Designing a minibinder against molybdopterin-guanine dinucleotide biosynthesis protein B

The target is molybdopterin-guanine dinucleotide biosynthesis protein B from Gemmatimonadota, possibly a single domain of it. Its site spans a lysine-containing loop, the helix that follows and a stretch near the C-terminus. All structures and binding outcomes here are computed predictions, and none comes from an assay.

Target sequence: MRRVRPGVRPRYRAPAGRGRPAGDRLPPVREGRYTTPRARPGVRRPGRAVFQREHAGRPGAGGGPVAATRMISIIGRKNAGKTTLLVALAAELVRRKFRVMTIKHGTHPADMDQQGKDTWRHWHEGKVERVLMEAPGERVLFERTPQESDPITLARRYLDGADIVLVEGFKRAPLPKVEVYRLVAGPEPIFDAAAHDPEDWVAMVTDHPRYRAEFPVFRFSDTAWLVTLANLAWDRAKILAP

Starting binder, 76 residues: MYTVLDVELVPLMEIEDDDGNIVTFYGVDAVVEDEDGEEAELYIDTPAFMALAFFDTEEEKRELAIKLAEDYLNGQ

Predicted structure:
């Protein structure tokens, strides 16, 4: 693995400046950015600190073509922070060198490109069944479908080669779930002991100070919560049969 | 062992979530002190700081950033 020189990288690589594909996709793995440590005036400083976690939490990073794809869903009420949690979890798994892909359950059709563009005209004026655009470094597919597909079918059809697929939403799908619950989103999480099997919940991440359940419950201020959650997500994710 | 004396939140990126909220992600400039009392300034960019997005006030974000930076620097 090539070592990255501290201080020569941008702070964080922003997503590409184009319209996003369906669902909120995470940017590529952020490389840690280090500046040369500066002592306060008149203070002798120690050497630069290096905080890279090589090999840590990489149990299946080199899984190769024969490794099965794992799936897990991120669920939560409106304003609970599903996208934020998915982004965090994806970034940690990508840092571990896993091939991470995502599915988002949208409530509205995604918009095609700007009106008047070639692909926009194909889609809206031509009313074609599919528009496939191949560009340098990326591919976009818009497809008309008669009905919603389940996330497992979508992963098999479109997300071949993933080590893990993170699904934003699809709370009713038969997938292991990580729930994010914030008090601003309401008095109760989605989990309801009268209606749900707690074994389907891998974990909850919450700002509720006293919430307890039969499944792991993390607070955002817990030590190493994201690292621990990523371990649980990997271990408990549904493994797709070939 | 490191003690984090102070932090500055460094905005890295904004996203719009599915509910239309703007969410900011941060790196952290930290002033730290080692066991020998020597100070250094470090920039830390770890996925753990994404938790800051769940807090509303700068004071809450700052307090959490100190804790997370110490945990990160000390191998937590």
């Amino acid at each position: 693995m090539r070592r990255v020189r501290p201080g020569v990288r941008p702070r964080y690589r922003a997503p590409a400046g184009r319209g996003r594909p369906a669902g909120d996709r995470l940017p590529p793995v952020r490389e840690g950015r280090y500046t040369t440590p500066r002592a306060r005036p008149g203070v002798r400083r120690p050497g630069r600190a290096v905080f890279q976690r090589e090999h840590a939490g990489r149990p299946g990073a080199g899984g190769g073509p024969v490794a099965a794809t794992r799936m897990i869903s991120i669920i939560g009420r409106k304003n609970a922070g599903k996208t934020t949690l998915l982004v965090a979890l994806a970034a940690e798994l990508v840092r571990r060198k896993f091939r991470v892909m995502t599915i988002k359950h949208g409530t509205h059709p995604a918009d095609m490109d700007q009106q008047g563009k070639d692909t926009w005209r194909h889609w809206h004026e031509g009313k074609v069944e599919r528009v496939l655009m191949e560009a340098p470094g990326e591919r976009v597919l818009f497809e008309r479908t008669p009905q919603e597909s389940d996330p497992i079918t979508l992963a098999r059809r479109y997300l071949d080669g993933a080590d893990i697929v993170l699904v934003e939403g699809f709370k009713r799908a038969p997938l292991p779930k990580v729930e994010v619950y914030r008090l601003v989103a309401g008095p109760e999480p989605i989990f309801d002991a009268a209606a749900h099997d707690p074994e389907d919940w891998v974990a909850m991440v919450t700002d509720h100070p006293r919430y307890r359940a039969e499944f792991p419950v993390f607070r955002f201020s817990d030590t190493a919560w994201l690292v621990t959650l990523a371990n649980l997500a990997w271990d408990r994710a549904k493994i797709l049969a070939p | 062992m490191y003690t984090v004396l102070d932090v500055e939140l460094v905005p890295l990126m904004e996203i719009e979530d599915d509910d239309g909220n703007i969410v900011t992600f941060y790196g952290v400039d930290a002033v730290v002190e080692d066991e020998d009392g020597e100070e250094a300034e470090l920039y830390i960019d770890t996925p753990a700081f994404m938790a800051l997005a769940f807090f509303d006030t700068e004071e809450e974000k700052r307090e959490l950033a100190i804790k997370l930076a110490e945990d990160y620097l000390n191998g937590q």

Each trial mutates the binder and is compared with the parent, the best design so far.

Trial 1. D45→Q changes a loop residue that grazes target Y12, and A48→M a first-helix residue that grazes target L226. The predicted outcome for target engagement is essentially no change, so the parent stays. Q45 has no lasting contact and M48 only brushes target T223, A224, L226 and V227, apparently adding little.

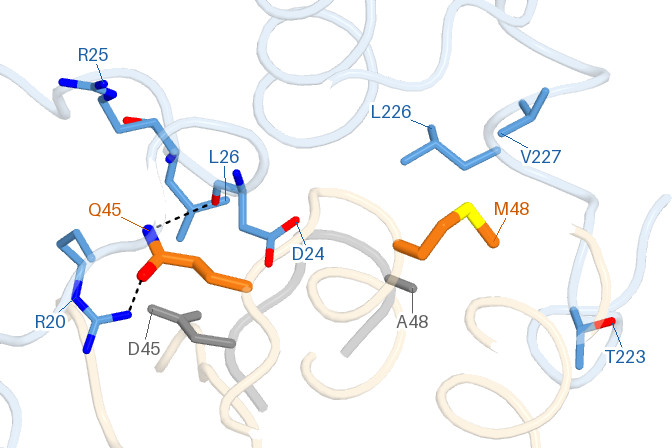
D45→Q and A48→M with target R20, T223, L226 and V227; close-ups show old side chains in gray, new ones in orange and target residues in blue. The close-ups each come from a single predicted structure, whose polar contacts are dashed; the discussion ignores those that don't recur across predictions.

Trial 2. E39→K reverses a third-strand charge that has no steady target partner. One would expect the variant to bind about as tightly as the parent, which is retained. The binder adopts a different pose, with K39 merely skimming target A22 and R25.

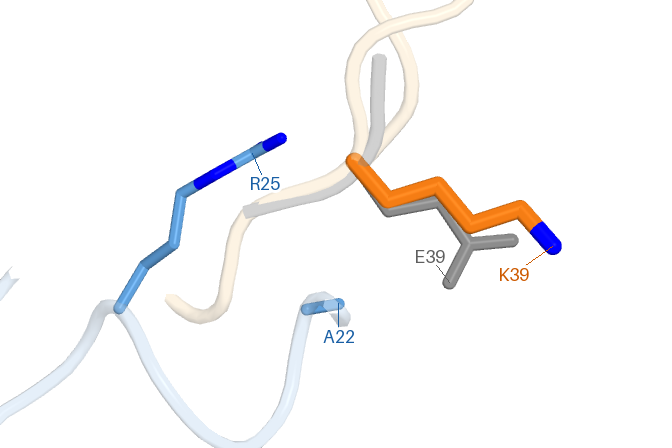
E39→K with target A22 and R25, the old binder laid onto the new pose.

Trial 3. L12→E replaces a first-strand leucine resting on target Y12. Incorporating it is predicted to leave affinity much as it is, and it is not kept. E12 hydrogen-bonds to target T35 in a shifted pose, suggesting that the leucine's contact is replaceable.

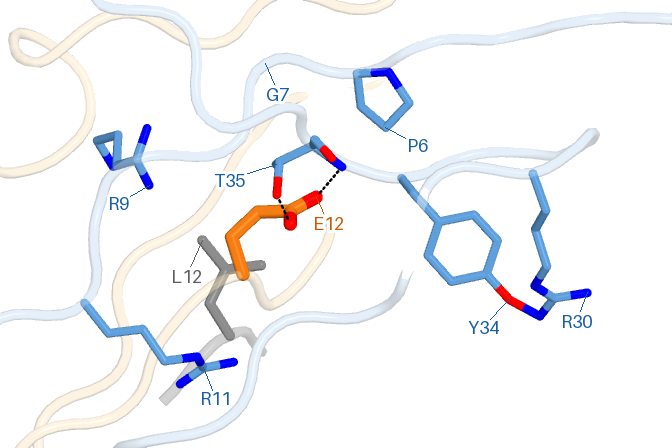
L12→E with target R11, R30, Y34 and T35.

Trial 4. F54→K removes a first-helix ring that lies against target G81, T84, L85 and F220, while its backbone hydrogen-bonds to target R182. The computed call is far worse, and the parent stands. No reliable pose emerges; a charge probably suits this largely nonpolar pocket poorly.

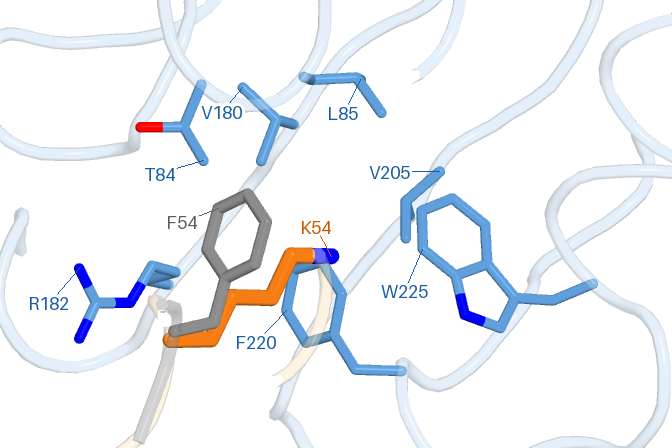
F54→K with target T84, L85, R182 and F220, the variant laid onto the earlier pose.

Trial 5. F54→Q replaces the same ring, while G75→E alters a loop residue with no stable target contact. The pair hurts predicted binding severely and is dropped. The binder cannot be placed with confidence. Losing the ring is the likely cause, given trial 4, though G75→E may contribute.

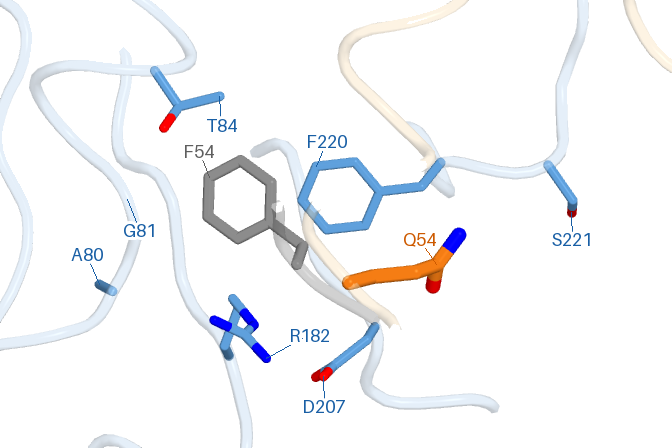
F54→Q with target G81, T84, R182 and F220.

Trial 6. Consider E41→N, at a third-strand position without a steady contact, with F54→I in the pocket. Predicted affinity is lowered, so the parent remains. The pose is again uncertain. Isoleucine is nonpolar but may fill the pocket less well than a flat ring, although its effect is not isolated.

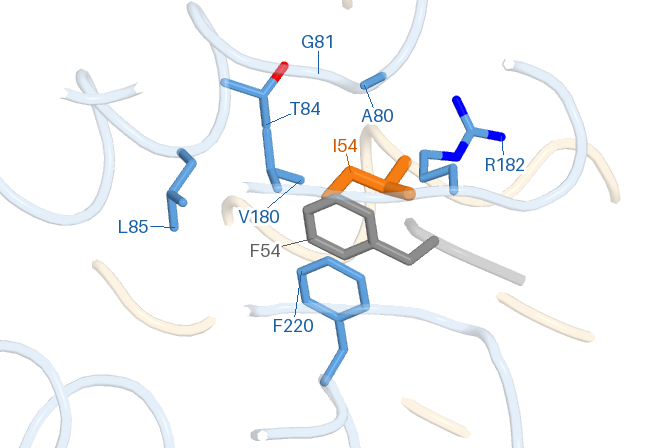
F54→I with target G81, L85, V180 and F220.

Trial 7. A51→D changes a first-helix alanine that sits against target W225. The modelled outcome for engagement is a large loss, and the mutation is discarded. No dependable pose is found, plausibly because a carboxylate pressed against tryptophan gives up water without gaining a partner.

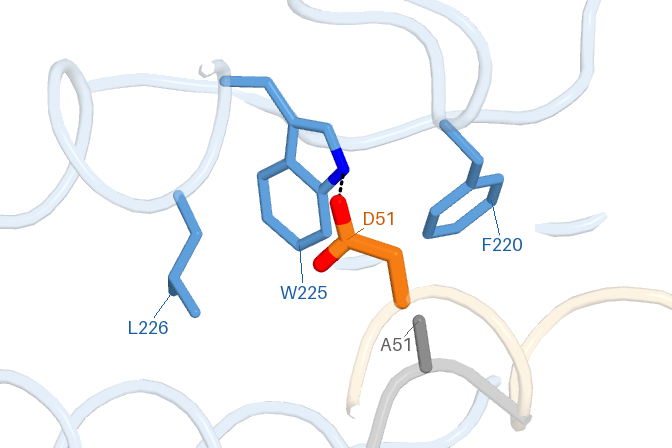
A51→D with target F220, W225 and L226.

Trial 8. D17→Q alters a first-strand residue touching target T83, and Y43→D a third-strand residue touching target R33. One would expect weaker binding than with the parent, which stays. Without a trustworthy pose, the loss cannot be traced to either contact.

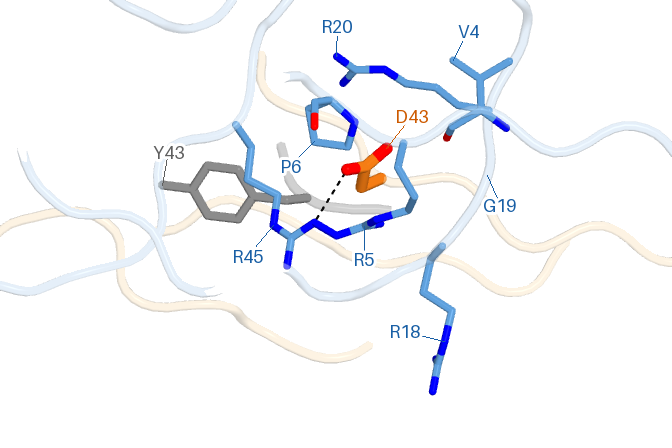
Y43→D with target R5, R18, R20 and R45.

Trial 9. V23→E changes a second-strand valine grazing target T84, and L64→G a second-helix leucine lying on target S221. Incorporating both is predicted to reduce affinity, and neither is kept. The pose is unresolved. Both remove nonpolar surface, and glycine may also loosen the helix.

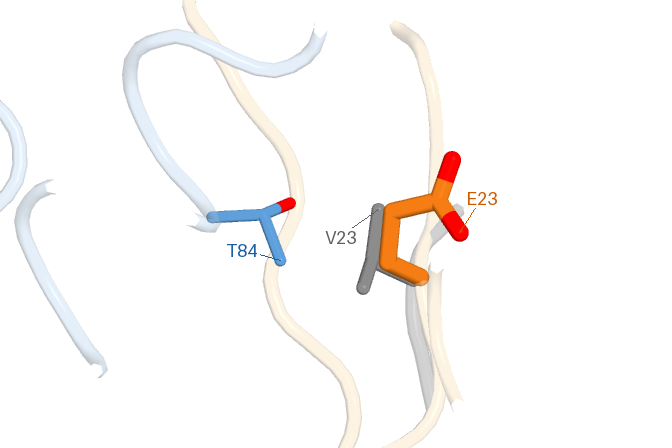
V23→E with target T84, the variant laid onto the earlier pose.

Trial 10. M50→N replaces a first-helix methionine lying across target V87, A88 and A91. The computed call is worse, leaving the parent in place. No convincing pose results; short, polar asparagine probably cannot cover this greasy helix face.

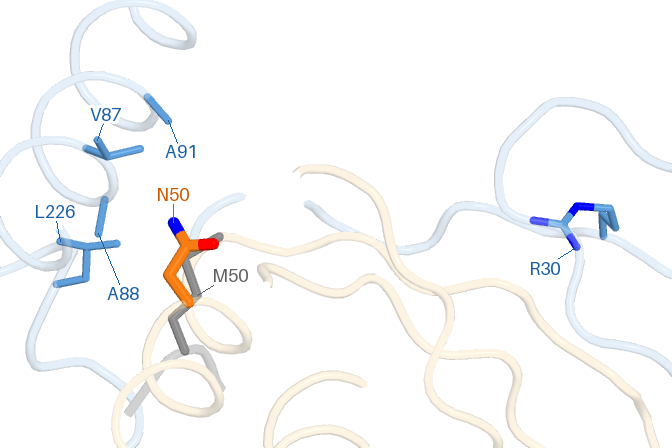
M50→N with target V87, A88, A91 and L226.

Trial 11. L12→I swaps the leucine on target Y12 for its branched isomer. The change helps predicted binding, and the variant becomes the parent. I12 has no steady contact, but the pose shifts, bringing binder F54, F55 and K67 against target W225, S221 and T223 respectively. K67 loses its hydrogen bond to target S221. The benefit seems indirect, perhaps from isoleucine's preference for strands.

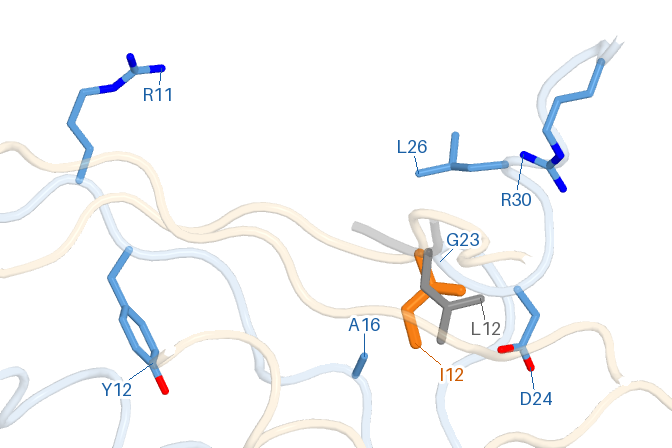
L12→I with target R11, Y12, A16 and L26.

Trial 12. Consider E16→F, at a first-strand position with no lasting target contact. Predicted affinity is sharply lowered, and the parent is unchanged. The binder docks differently, with F16 just brushing target T83. That contact does not explain so large a loss.

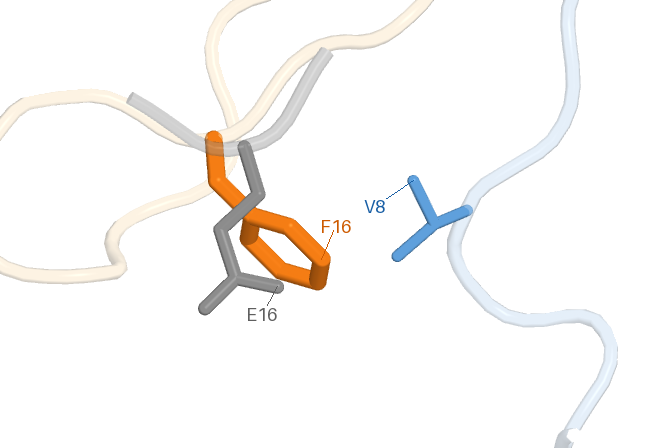
E16→F with target V8, the old binder laid onto the new pose.

Trial 13. D18→E lengthens a loop residue salt-bridged to target K104, and L73→E changes a second-helix residue with no steady contact. The predicted outcome for engagement is an improvement, and both enter the parent. E18 now salt-bridges target K82 and hydrogen-bonds to the K82 and T83 backbone and to T83 itself, though it remains near the like-charged target E168. E73 finds no partner yet. The longer reach into a site suited to anions may explain the gain, but neither mutation is tested alone.

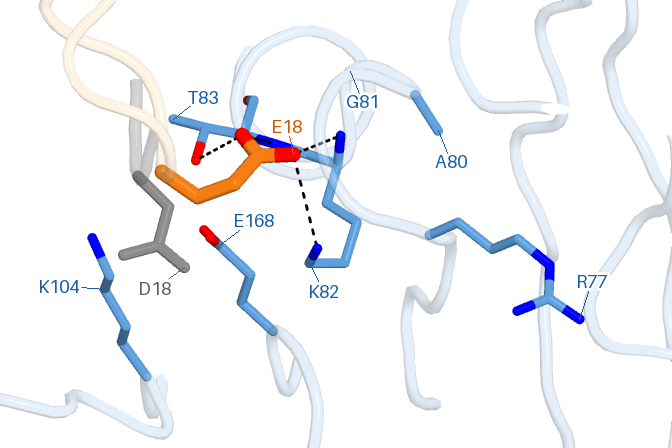
D18→E with target K82, T83, K104 and E168, the old binder laid onto the new pose.

Trial 14. L42→Y changes a third-strand residue lacking a stable contact, and A51→G trims the alanine against target W225. One would expect tighter binding, and this variant becomes the parent. Y42 lies against target R45, a favorable type of pairing, while G51 only skims target F220 and W225. Binder P47 moves onto target L226 and V227, and A48 onto target T223, as M50 leaves target V87 and A91. Glycine may let the helix settle closer, but the credit cannot be divided.

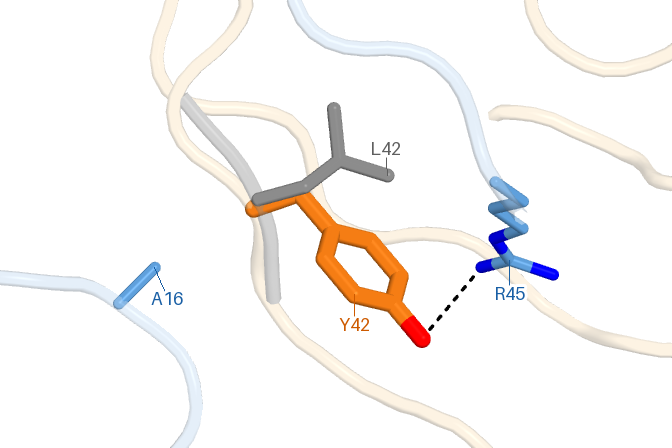
L42→Y with target A16 and R45, the old binder laid onto the new pose.

Trial 15. A48→I enlarges a residue that now touches target T223 and hydrogen-bonds through its backbone to target W225. E73→L removes a glutamate now salt-bridged to target R45. Incorporating both is predicted to reduce affinity, so the parent stays. I48 scarcely reaches target T223, L73 has no steady partner, and binder Y42 leaves target R45. The lost arginine contacts or a poor fit at 48 could be responsible.

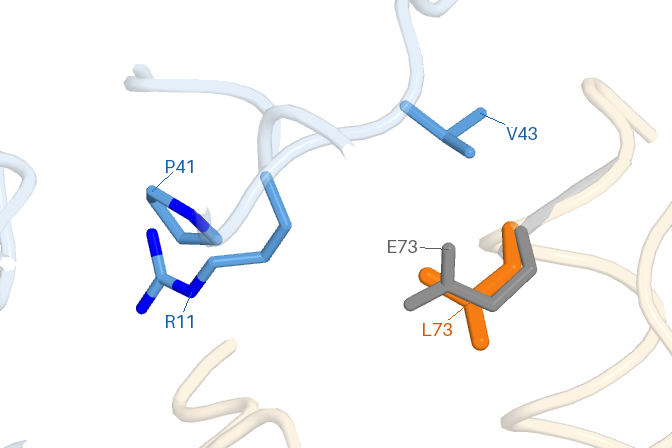
E73→L with target R11, P41 and V43, the old binder laid onto the new pose.

Trial 16. T46→D alters a loop residue without a lasting contact, and F55→L a loop residue resting on target F220. The computed call is no real difference, and the parent is retained. D46 grazes target T223, L55 has no steady contact, and binder Y42 again leaves target R45. The ring at 55 appears less important than its neighbor at 54.

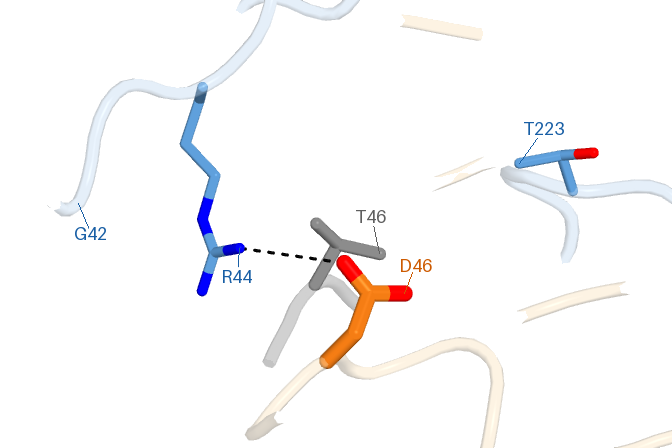
T46→D with target G42, R44 and T223.

Trial 17. I15→Q replaces a first-strand residue against target T83 and V87, and D45→M one that grazes target P41. The change hurts predicted binding and is set aside. Q15 keeps only target V87, M45 has no stable contact, and binder E73 loses its salt bridge to target R45. Either mutation might have caused the shift.

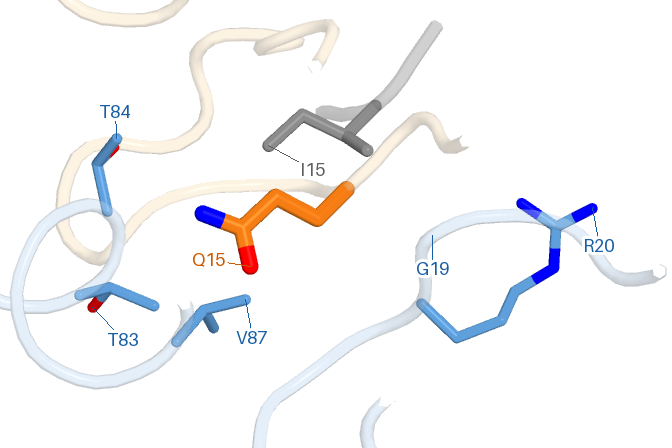
I15→Q with target T83, T84 and V87.

Trial 18. Consider D17→Q, now only brushing target T83 and T84, with V31→P at a second-strand position that has no steady contact. Predicted affinity is greatly lowered, and the parent stands. Q17 hydrogen-bonds to target T84, but binder E18 trades its salt bridge from target K82 to K104. Proline may distort the sheet, although D17→Q is also present in the weaker variant of trial 8.

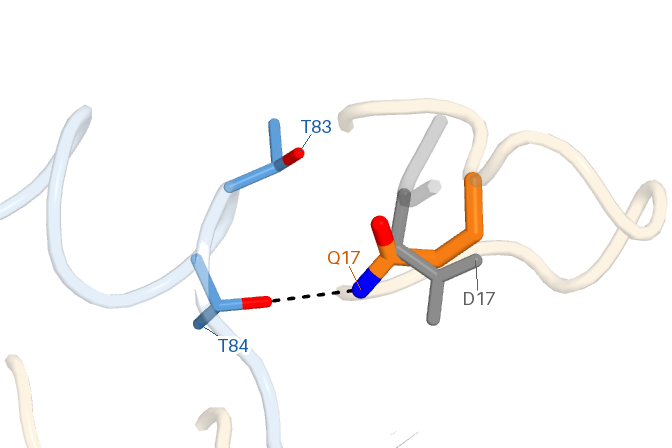
D17→Q with target T83 and T84, the old binder laid onto the new pose.

The best design overall comes from trial 14 and carries L12→I, D18→E, L42→Y, A51→G and L73→E. It is predicted to bind far better than the start, with a confidently modelled interface.

Final binder: MYTVLDVELVPIMEIEDEDGNIVTFYGVDAVVEDEDGEEAEYYIDTPAFMGLAFFDTEEEKRELAIKLAEDYENGQ

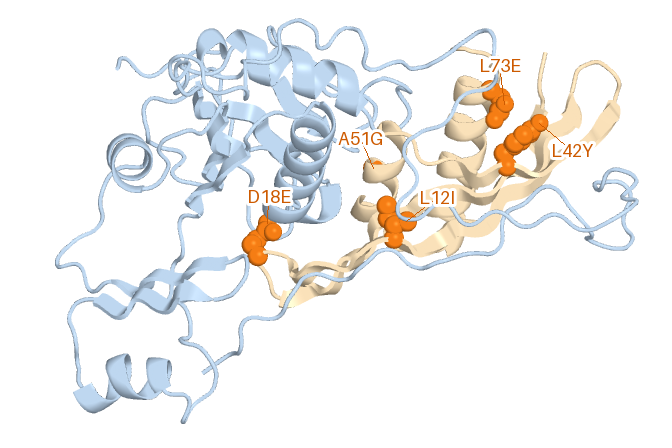
The final complex, with the target pale blue, the binder pale orange and side chains that differ from the start as orange spheres.

The predictions favor a nonpolar center: binder F54 in the pocket formed by target G81, T84, L85, V180, R182 and F220, methionine at binder position 50, and a very small residue at 51. Binder I15, V23 and F25 cover target T83, T84 and V87, while binder L64 and L68 lie along target F220, S221 and T223. Isoleucine is preferred at binder position 12, apparently indirectly.

Around this center, the models favor acidic side chains facing basic ones, with binder E18 at target K82, D56 at target R182, and E73 joining Y42 at target R45. The support for 18, 42, 73 and glycine at 51 comes from paired mutations. The clearest things to avoid in the binder are replacing F54, aspartate at 51, asparagine at 50 and phenylalanine at 16. Proline in the second strand and glycine at 64 are also suspect.